Client: One residue draws the eye on this face of MhqR, a bacterial HTH-type transcriptional regulator: an aspartate on a helix, a negative charge that a binder can answer with a positive one. These are the two starting sequences.

Target, MhqR: MANEINCQGPAADVAARLMLALRRSSAVGVLHSQAVARRIGINASDLECLDLIVMGGPATAGEIGRRTGLTSGAVTGLIDRLERHGLVERTADARDRRKVLVRVREDRIDALAVHFEPMQRAMDALLARYDAGQLGLVADFIEQAIAIAAHRVAELNAGQ

Starting binder, a minibinder of 83 residues: SDFREDLRELFRYLRRRYPGSFRVAMEAIRERERRGDFDLDSPESQAYIGRLIVQLFSFAARLNRRIRRFFRRNPDVQRAVFN

The aspartate is Asp110. How does the starting binder meet it, and what else does it touch?

Consultant: Two binder arginines, Arg65 and Arg68, form salt bridges with the target's Asp110. Arg68 also pairs with the target's Glu106, as does the binder's Arg72. The binder's Leu63 packs among greasy target residues, including Ile109, Ala113 and Phe116. Other binder residues meet the target's Glu117, Gln120 and Asp124, and Phe82 covers Met55 and Gly56. All of this is computed, not measured: the structures are models, and each change in binding is a shift in how a structure prediction model scores that variant's interface.

Client: The first trial is Gly20Lys/Phe82Leu. Gly20, on the binder's helix 2, makes a backbone hydrogen bond to the target's Asp124. Phe82, on helix 5, packs on the target's Met55 and Gly56. If the binder carried both mutations, would its binding to the target get stronger?

Consultant: No, it is predicted to weaken instead, so the starting binder remains the best design so far. Lys20 keeps the backbone bond and also lies against Asp124 and Ala128. Leu82 still covers Met55 and Gly56, and adds Arg67. These contacts don't explain the loss, and the pair doesn't show which mutation is responsible.

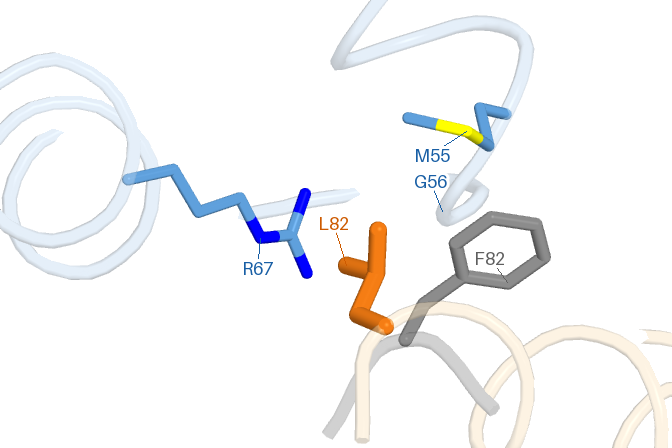
Phe82Leu beside the target's Met55, Gly56 and Arg67, with the old side chain in gray, the new one in orange and the target's residues in blue. Each close-up shows one of several predicted models, with close polar atoms joined by dashes; the text counts only contacts that most of the models share.

Client: Next comes Phe59Leu/Arg68His. Phe59, in a binder loop, packs on the target's His32, Met119, Gln120 and Met123, and its backbone bonds to Gln120. Arg68, on helix 4, holds Glu106 and Asp110 and packs on Val54 and Ile109. Is the binding of the binder to the target lower or higher after this change?

Consultant: Lower, by the model's estimate, and neither mutation is kept. Leu59 is left with only a slight touch on Phe116. His68 hydrogen-bonds to Glu106 and to the backbone of Val54, but no longer reaches Asp110. Losing an arginine's full charge beside two acids probably hurts, though Phe59Leu may share the blame.

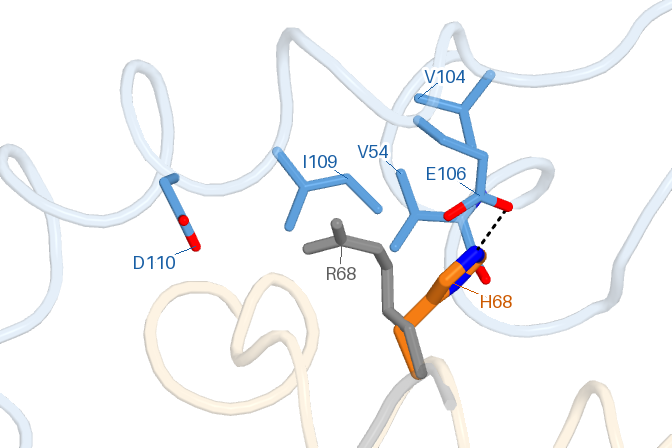
Arg68His near the target's Val54, Val104, Glu106, Ile109 and Asp110.

Client: Now Phe59Met alone, at the same loop position, where the phenylalanine has the contacts just described. Does it render the binder less effective at binding the target?

Consultant: No; it is predicted to be about equally effective, so Phe59 stays. That is surprising, because Met59 hardly touches anything beyond a graze of Asp51, and the neighbouring Leu56 loses its backbone bond to Gln120. The contacts don't account for so flat a result.

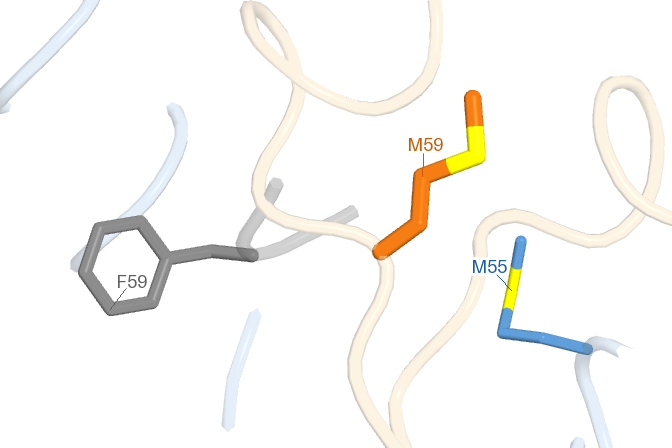
Phe59Met beside the target's Met55, with the old binder laid onto the new pose.

Client: The following trial is Phe59Leu/Ala61Asn. Phe59 is as before, and Ala61, in the same loop, only grazes the target's Met55. Would this pair disrupt binding to the target?

Consultant: No, predicted binding looks undisturbed, and the best design so far doesn't change. Leu59 keeps the backbone bond to Gln120 and packs on Met123. Asn61 gains much more: hydrogen bonds to Glu117, to the backbone of Ala113 and, through its own backbone, to Gln120. A polar side chain plausibly suits Glu117, yet the new bonds bring no predicted gain.

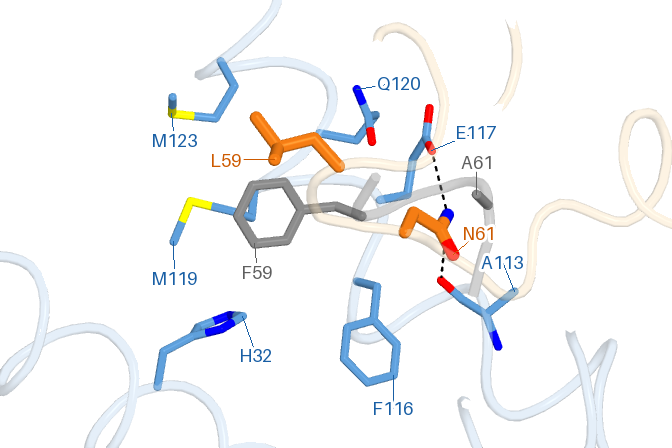
Phe59Leu/Ala61Asn among the target's His32, Ala113, Phe116, Glu117, Met119, Gln120 and Met123.

Client: Then Pro19Lys/Arg65Tyr. Pro19, at helix 2, makes only slight contact with the target's Asp124. Arg65, on helix 4, packs on Asp110 and forms a salt bridge with it. If the binder carried these mutations, would its binding to the target get stronger?

Consultant: No, the prediction is that it would weaken, and the pair is dropped. Lys19 gains a backbone hydrogen bond to Asp124, but Tyr65 has little contact with Asp110. The likely reason is that a neutral tyrosine can't replace the salt bridge, though Pro19Lys isn't tested apart.

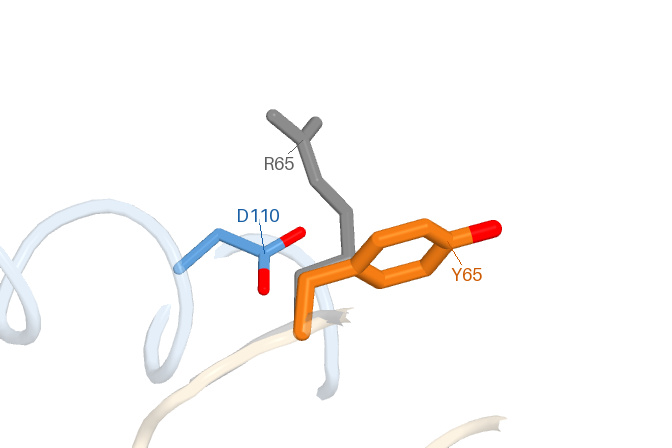
Arg65Tyr facing the target's Asp110.

Client: Gly20Ala comes alone. Gly20 still offers the target only its backbone bond to Asp124. Is the binding of the binder to the target lower or higher after the mutation?

Consultant: Higher, according to the prediction, so Gly20Ala is carried forward into the best design so far. Ala20 keeps the backbone bond and now packs on Asp124, Leu127 and Ala128. The added methyl group probably helps by giving these residues something to rest against. Elsewhere, the binder's Asn83 gains a hydrogen bond to the target's Arg67.

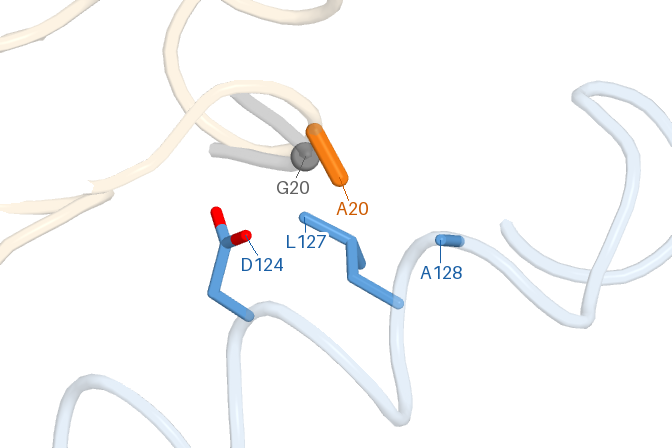
Gly20Ala beside the target's Asp124, Leu127 and Ala128.

Client: On that design, the next trial is Arg68His/Asn83Ser. Arg68 pairs with Glu106 and Asp110, and Asn83, in a loop, bonds to Arg67. Does the change render the binder less effective at binding the target?

Consultant: No; the model rates it about equally effective, so Arg68 and Asn83 stay. His68 gives up both acids and packs on Val54 and Met55, while Ser83 has no lasting contact with the target. The binder's Arg62 picks up a salt bridge with the target's Glu48, which may make up for some of the lost charge pairing.

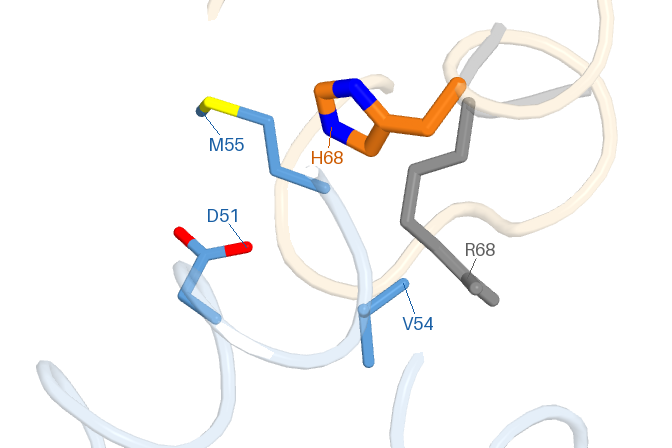
Arg68His near the target's Asp51, Val54 and Met55, with the old binder laid onto the new pose.

Client: Ala20Val/Leu63Ile is next. Ala20 has the contacts it has just gained. Leu63, in a loop, packs on the target's Val54, Ile109, Leu112, Ala113 and Phe116. Would this disrupt binding to the target?

Consultant: Yes, binding is predicted to be badly disrupted, and both mutations are discarded. The model doesn't settle on a trustworthy placement for this variant, so there are no new contacts to interpret. Both replacements are greasy and modest in size, and nothing here says which one does the damage.

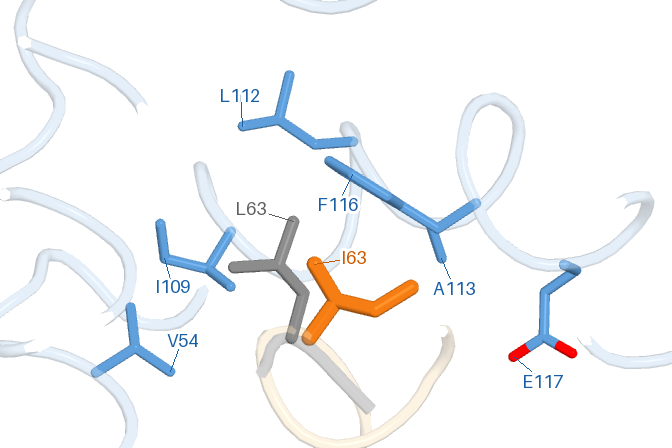
Leu63Ile among the target's Val54, Ile109, Leu112, Ala113, Phe116 and Glu117.

Client: Now Phe59Tyr/Arg62His. Phe59 packs on Met119, Gln120 and Met123, with its backbone bond to Gln120. Arg62, in the same loop, packs on the target's Asp51 and forms a salt bridge with it. If the binder carried both, would its binding to the target get stronger?

Consultant: No, predicted binding would stay about the same, so the pair isn't adopted. Tyr59 keeps every contact of the phenylalanine. His62 exchanges the salt bridge for a hydrogen bond to Asp51 and also packs on Met55. An aromatic ring and a polar partner for Asp51 both remain, which may be why little changes.

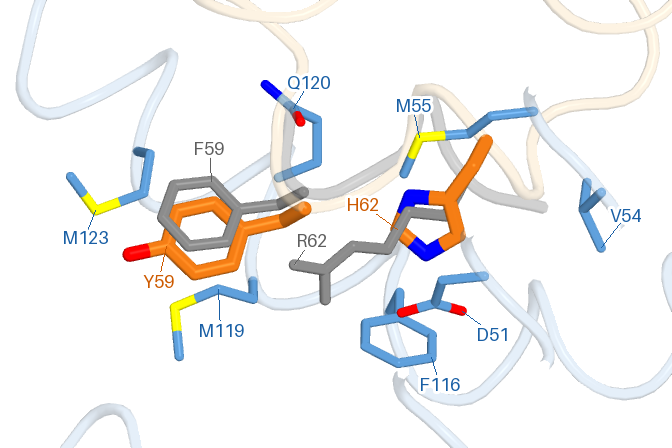
Phe59Tyr/Arg62His among the target's Asp51, Val54, Met55, Phe116, Met119, Gln120 and Met123.

Client: Valine returns at position 20 in Phe57Val/Ala20Val. Phe57, in a loop, packs on the target's Gln120, and Ala20 sits on Asp124, Leu127 and Ala128. Is the binding of the binder to the target lower or higher after this change?

Consultant: Far lower, on the model's reckoning, and the best design so far stands. Yet Val20 and Val57 show the same contacts as the residues they replace, so the contacts don't explain the drop. Valine at position 20 has now been in two heavily penalized pairs, which makes it suspect but not proven guilty.

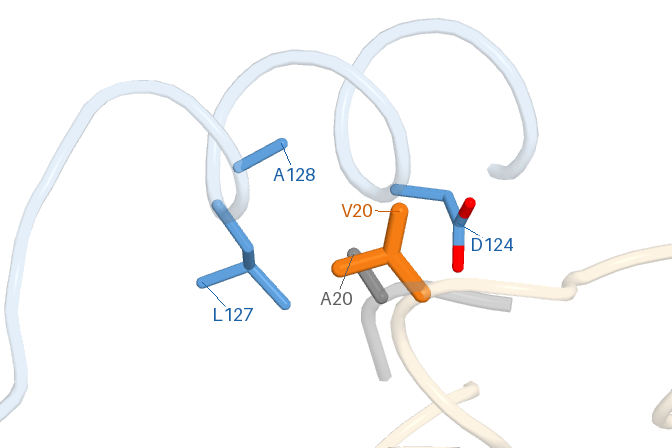
Ala20Val beside the target's Asp124, Leu127 and Ala128.

Client: The next pair is Tyr18Ser/Phe82Tyr. Tyr18, in a loop, hydrogen-bonds to the target's Glu117 and packs on Gln120, Arg121 and Asp124. Phe82 still covers Met55 and Gly56. Does the pair render the binder less effective at binding the target?

Consultant: Yes, much less effective in the prediction, so both original residues stay. Ser18 only brushes Gln120 and Asp124, and the bond to Glu117 is gone, whereas Tyr82 packs just as Phe82 did. The small serine probably leaves too much uncovered, but the pair can't prove that position 18 is the cause.

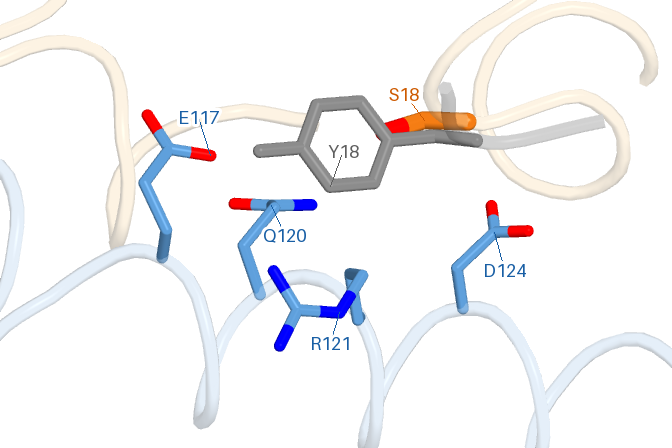
Tyr18Ser near the target's Glu117, Gln120, Arg121 and Asp124.

Client: Then Arg17Glu/Ala20Lys. Arg17, on helix 1, forms a salt bridge with the target's Glu117 and packs on Arg121, despite the like charge there. Ala20 is as before. Would this disrupt binding to the target?

Consultant: Yes, binding is predicted to be severely disrupted, and the pair is rejected. Glu17 has no lasting contact with the target. Lys20 keeps the backbone bond to Asp124 and packs on Asp124 and Ala128, but not on Leu127. Putting a negative charge where Glu117 had a positive partner is a likely part of the trouble.

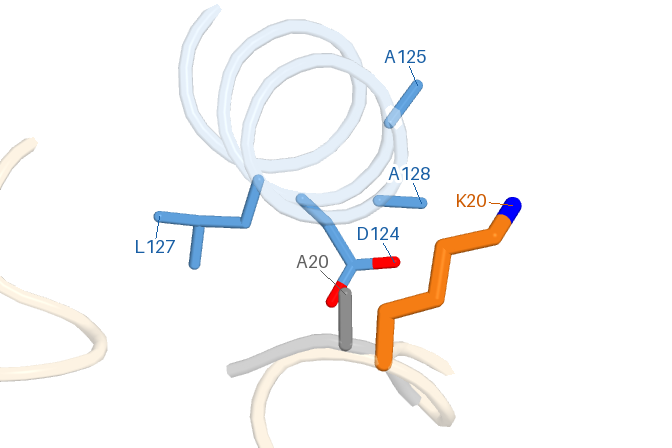
Ala20Lys beside the target's Asp124, Ala125, Leu127 and Ala128.

Client: Leu63Met/Gln78Arg follows. Leu63 lies among Val54, Ile109, Leu112, Ala113 and Phe116. Gln78, on helix 5, hydrogen-bonds to the backbone of the target's Met55. If the binder carried both mutations, would its binding to the target get stronger?

Consultant: Yes, it is predicted to get stronger, and both mutations join Gly20Ala in the best design so far. Met63 keeps all of leucine's contacts and adds Leu50. Arg78 packs on Met55, Gly56 and Gly57. The longer side chains probably help by covering more surface, but the gain belongs to the pair.

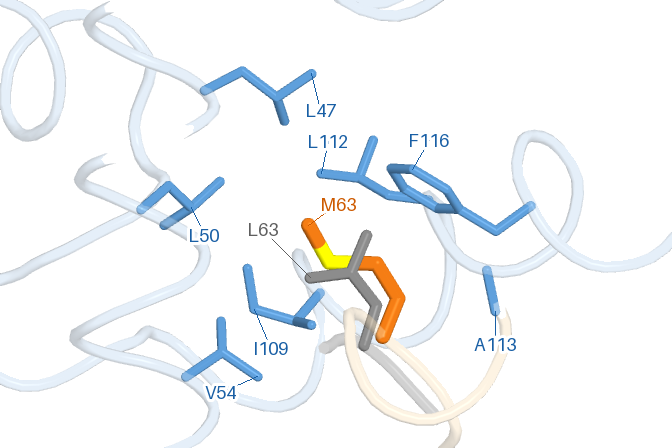
Leu63Met among the target's Leu47, Leu50, Val54, Ile109, Leu112, Ala113 and Phe116.

Client: Ala20Gly/Arg78Gln takes two positions back to their starting residues. Ala20 packs on Asp124, Leu127 and Ala128, and Arg78 on Met55, Gly56 and Gly57. Is the binding of the binder to the target lower or higher after the change?

Consultant: Lower, the model predicts, so Ala20 and Arg78 are retained. Gly20 has only its backbone bond to Asp124. Gln78 regains the bond to the backbone of Met55 and packs on Gly56 alone. Less side chain against the target is a plausible reason, and it fits the earlier gain from Gly20Ala.

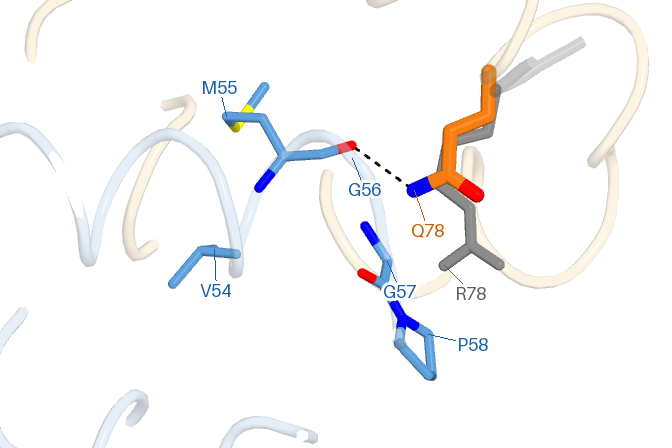
Arg78Gln near the target's Val54, Met55, Gly56, Gly57 and Pro58.

Client: Next is Arg17Ala/Phe82Pro. Arg17 pairs with Glu117, and Phe82 packs on Met55 and Gly56. Does this render the binder less effective at binding the target?

Consultant: Yes, less effective by prediction, and the best design so far is unchanged. Neither Ala17 nor Pro82 keeps any steady contact with the target. The loss of the charge pair with Glu117 and of the aromatic cover on Met55 could each contribute.

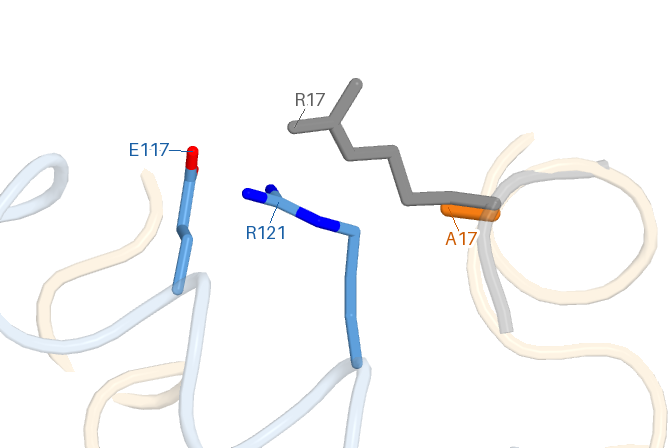
Arg17Ala facing the target's Glu117 and Arg121.

Client: And Phe57Leu/Met63Gly? Phe57 packs on Gln120, and Met63 fills the greasy patch from Leu50 to Phe116. Would that disrupt binding to the target?

Consultant: No, it is predicted to enhance binding, and both mutations are carried forward. Leu57 still packs on Gln120, but Gly63 only skims Ile109, Asp110, Ala113 and Phe116. The contacts don't explain a gain after so much packing is lost, and the pair leaves open which mutation brings it.

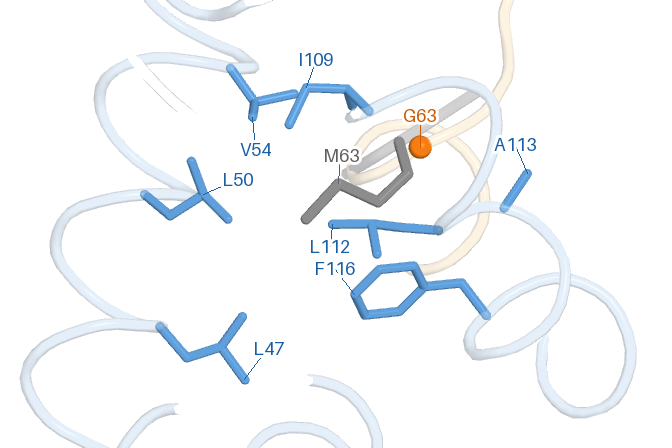
Met63Gly among the target's Leu47, Leu50, Val54, Ile109, Leu112, Ala113 and Phe116.

Client: Which design comes out on top overall?

Consultant: This last one. It carries Gly20Ala/Phe57Leu/Leu63Gly/Gln78Arg relative to the start, and its predicted binding is far better than the starting binder's.

Final binder: SDFREDLRELFRYLRRRYPASFRVAMEAIRERERRGDFDLDSPESQAYIGRLIVQLLSFAARGNRRIRRFFRRNPDVRRAVFN

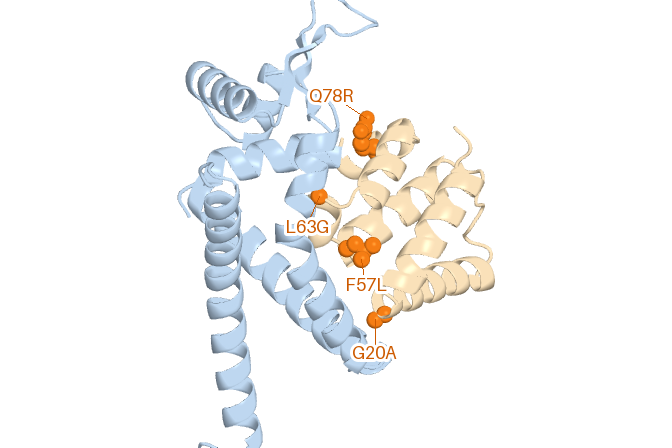
The whole final complex, with the target in pale blue, the binder in pale orange and the side chains that differ from the start as orange spheres.

Client: So what does this target want from a binder?

Consultant: The predictions favor positive charge opposite its acids. In the final model, Arg17 pairs with Glu117, Arg62 with Asp51, Arg65 with Asp110, Arg68 with Glu106 and Asp110, and Arg72 with Glu106. Replacing Arg17 or Arg65 always accompanies a predicted loss, though never in isolation. Histidine at 62 or 68 is sometimes tolerated, so those sites look less strict.

Position 20 favors alanine, the clearest lesson because that mutation was tried alone. Glycine gives less contact, while valine and lysine appear only in losing pairs and are best avoided. Tyrosine at 18 and phenylalanine at 82 look worth keeping for their cover of Gln120 and Asp124, and of Met55 and Gly56. At 78, arginine looks better than glutamine, again judged only from pairs.

Position 59 is forgiving: methionine alone changes little, and leucine or tyrosine can also be neutral in company. At 57, leucine sits in the best design and valine in a poor one. Position 63 is the puzzle, since methionine and then glycine both arrive with gains. It would be unwise to insist on a large greasy residue there, or to judge any mutation by its contacts alone.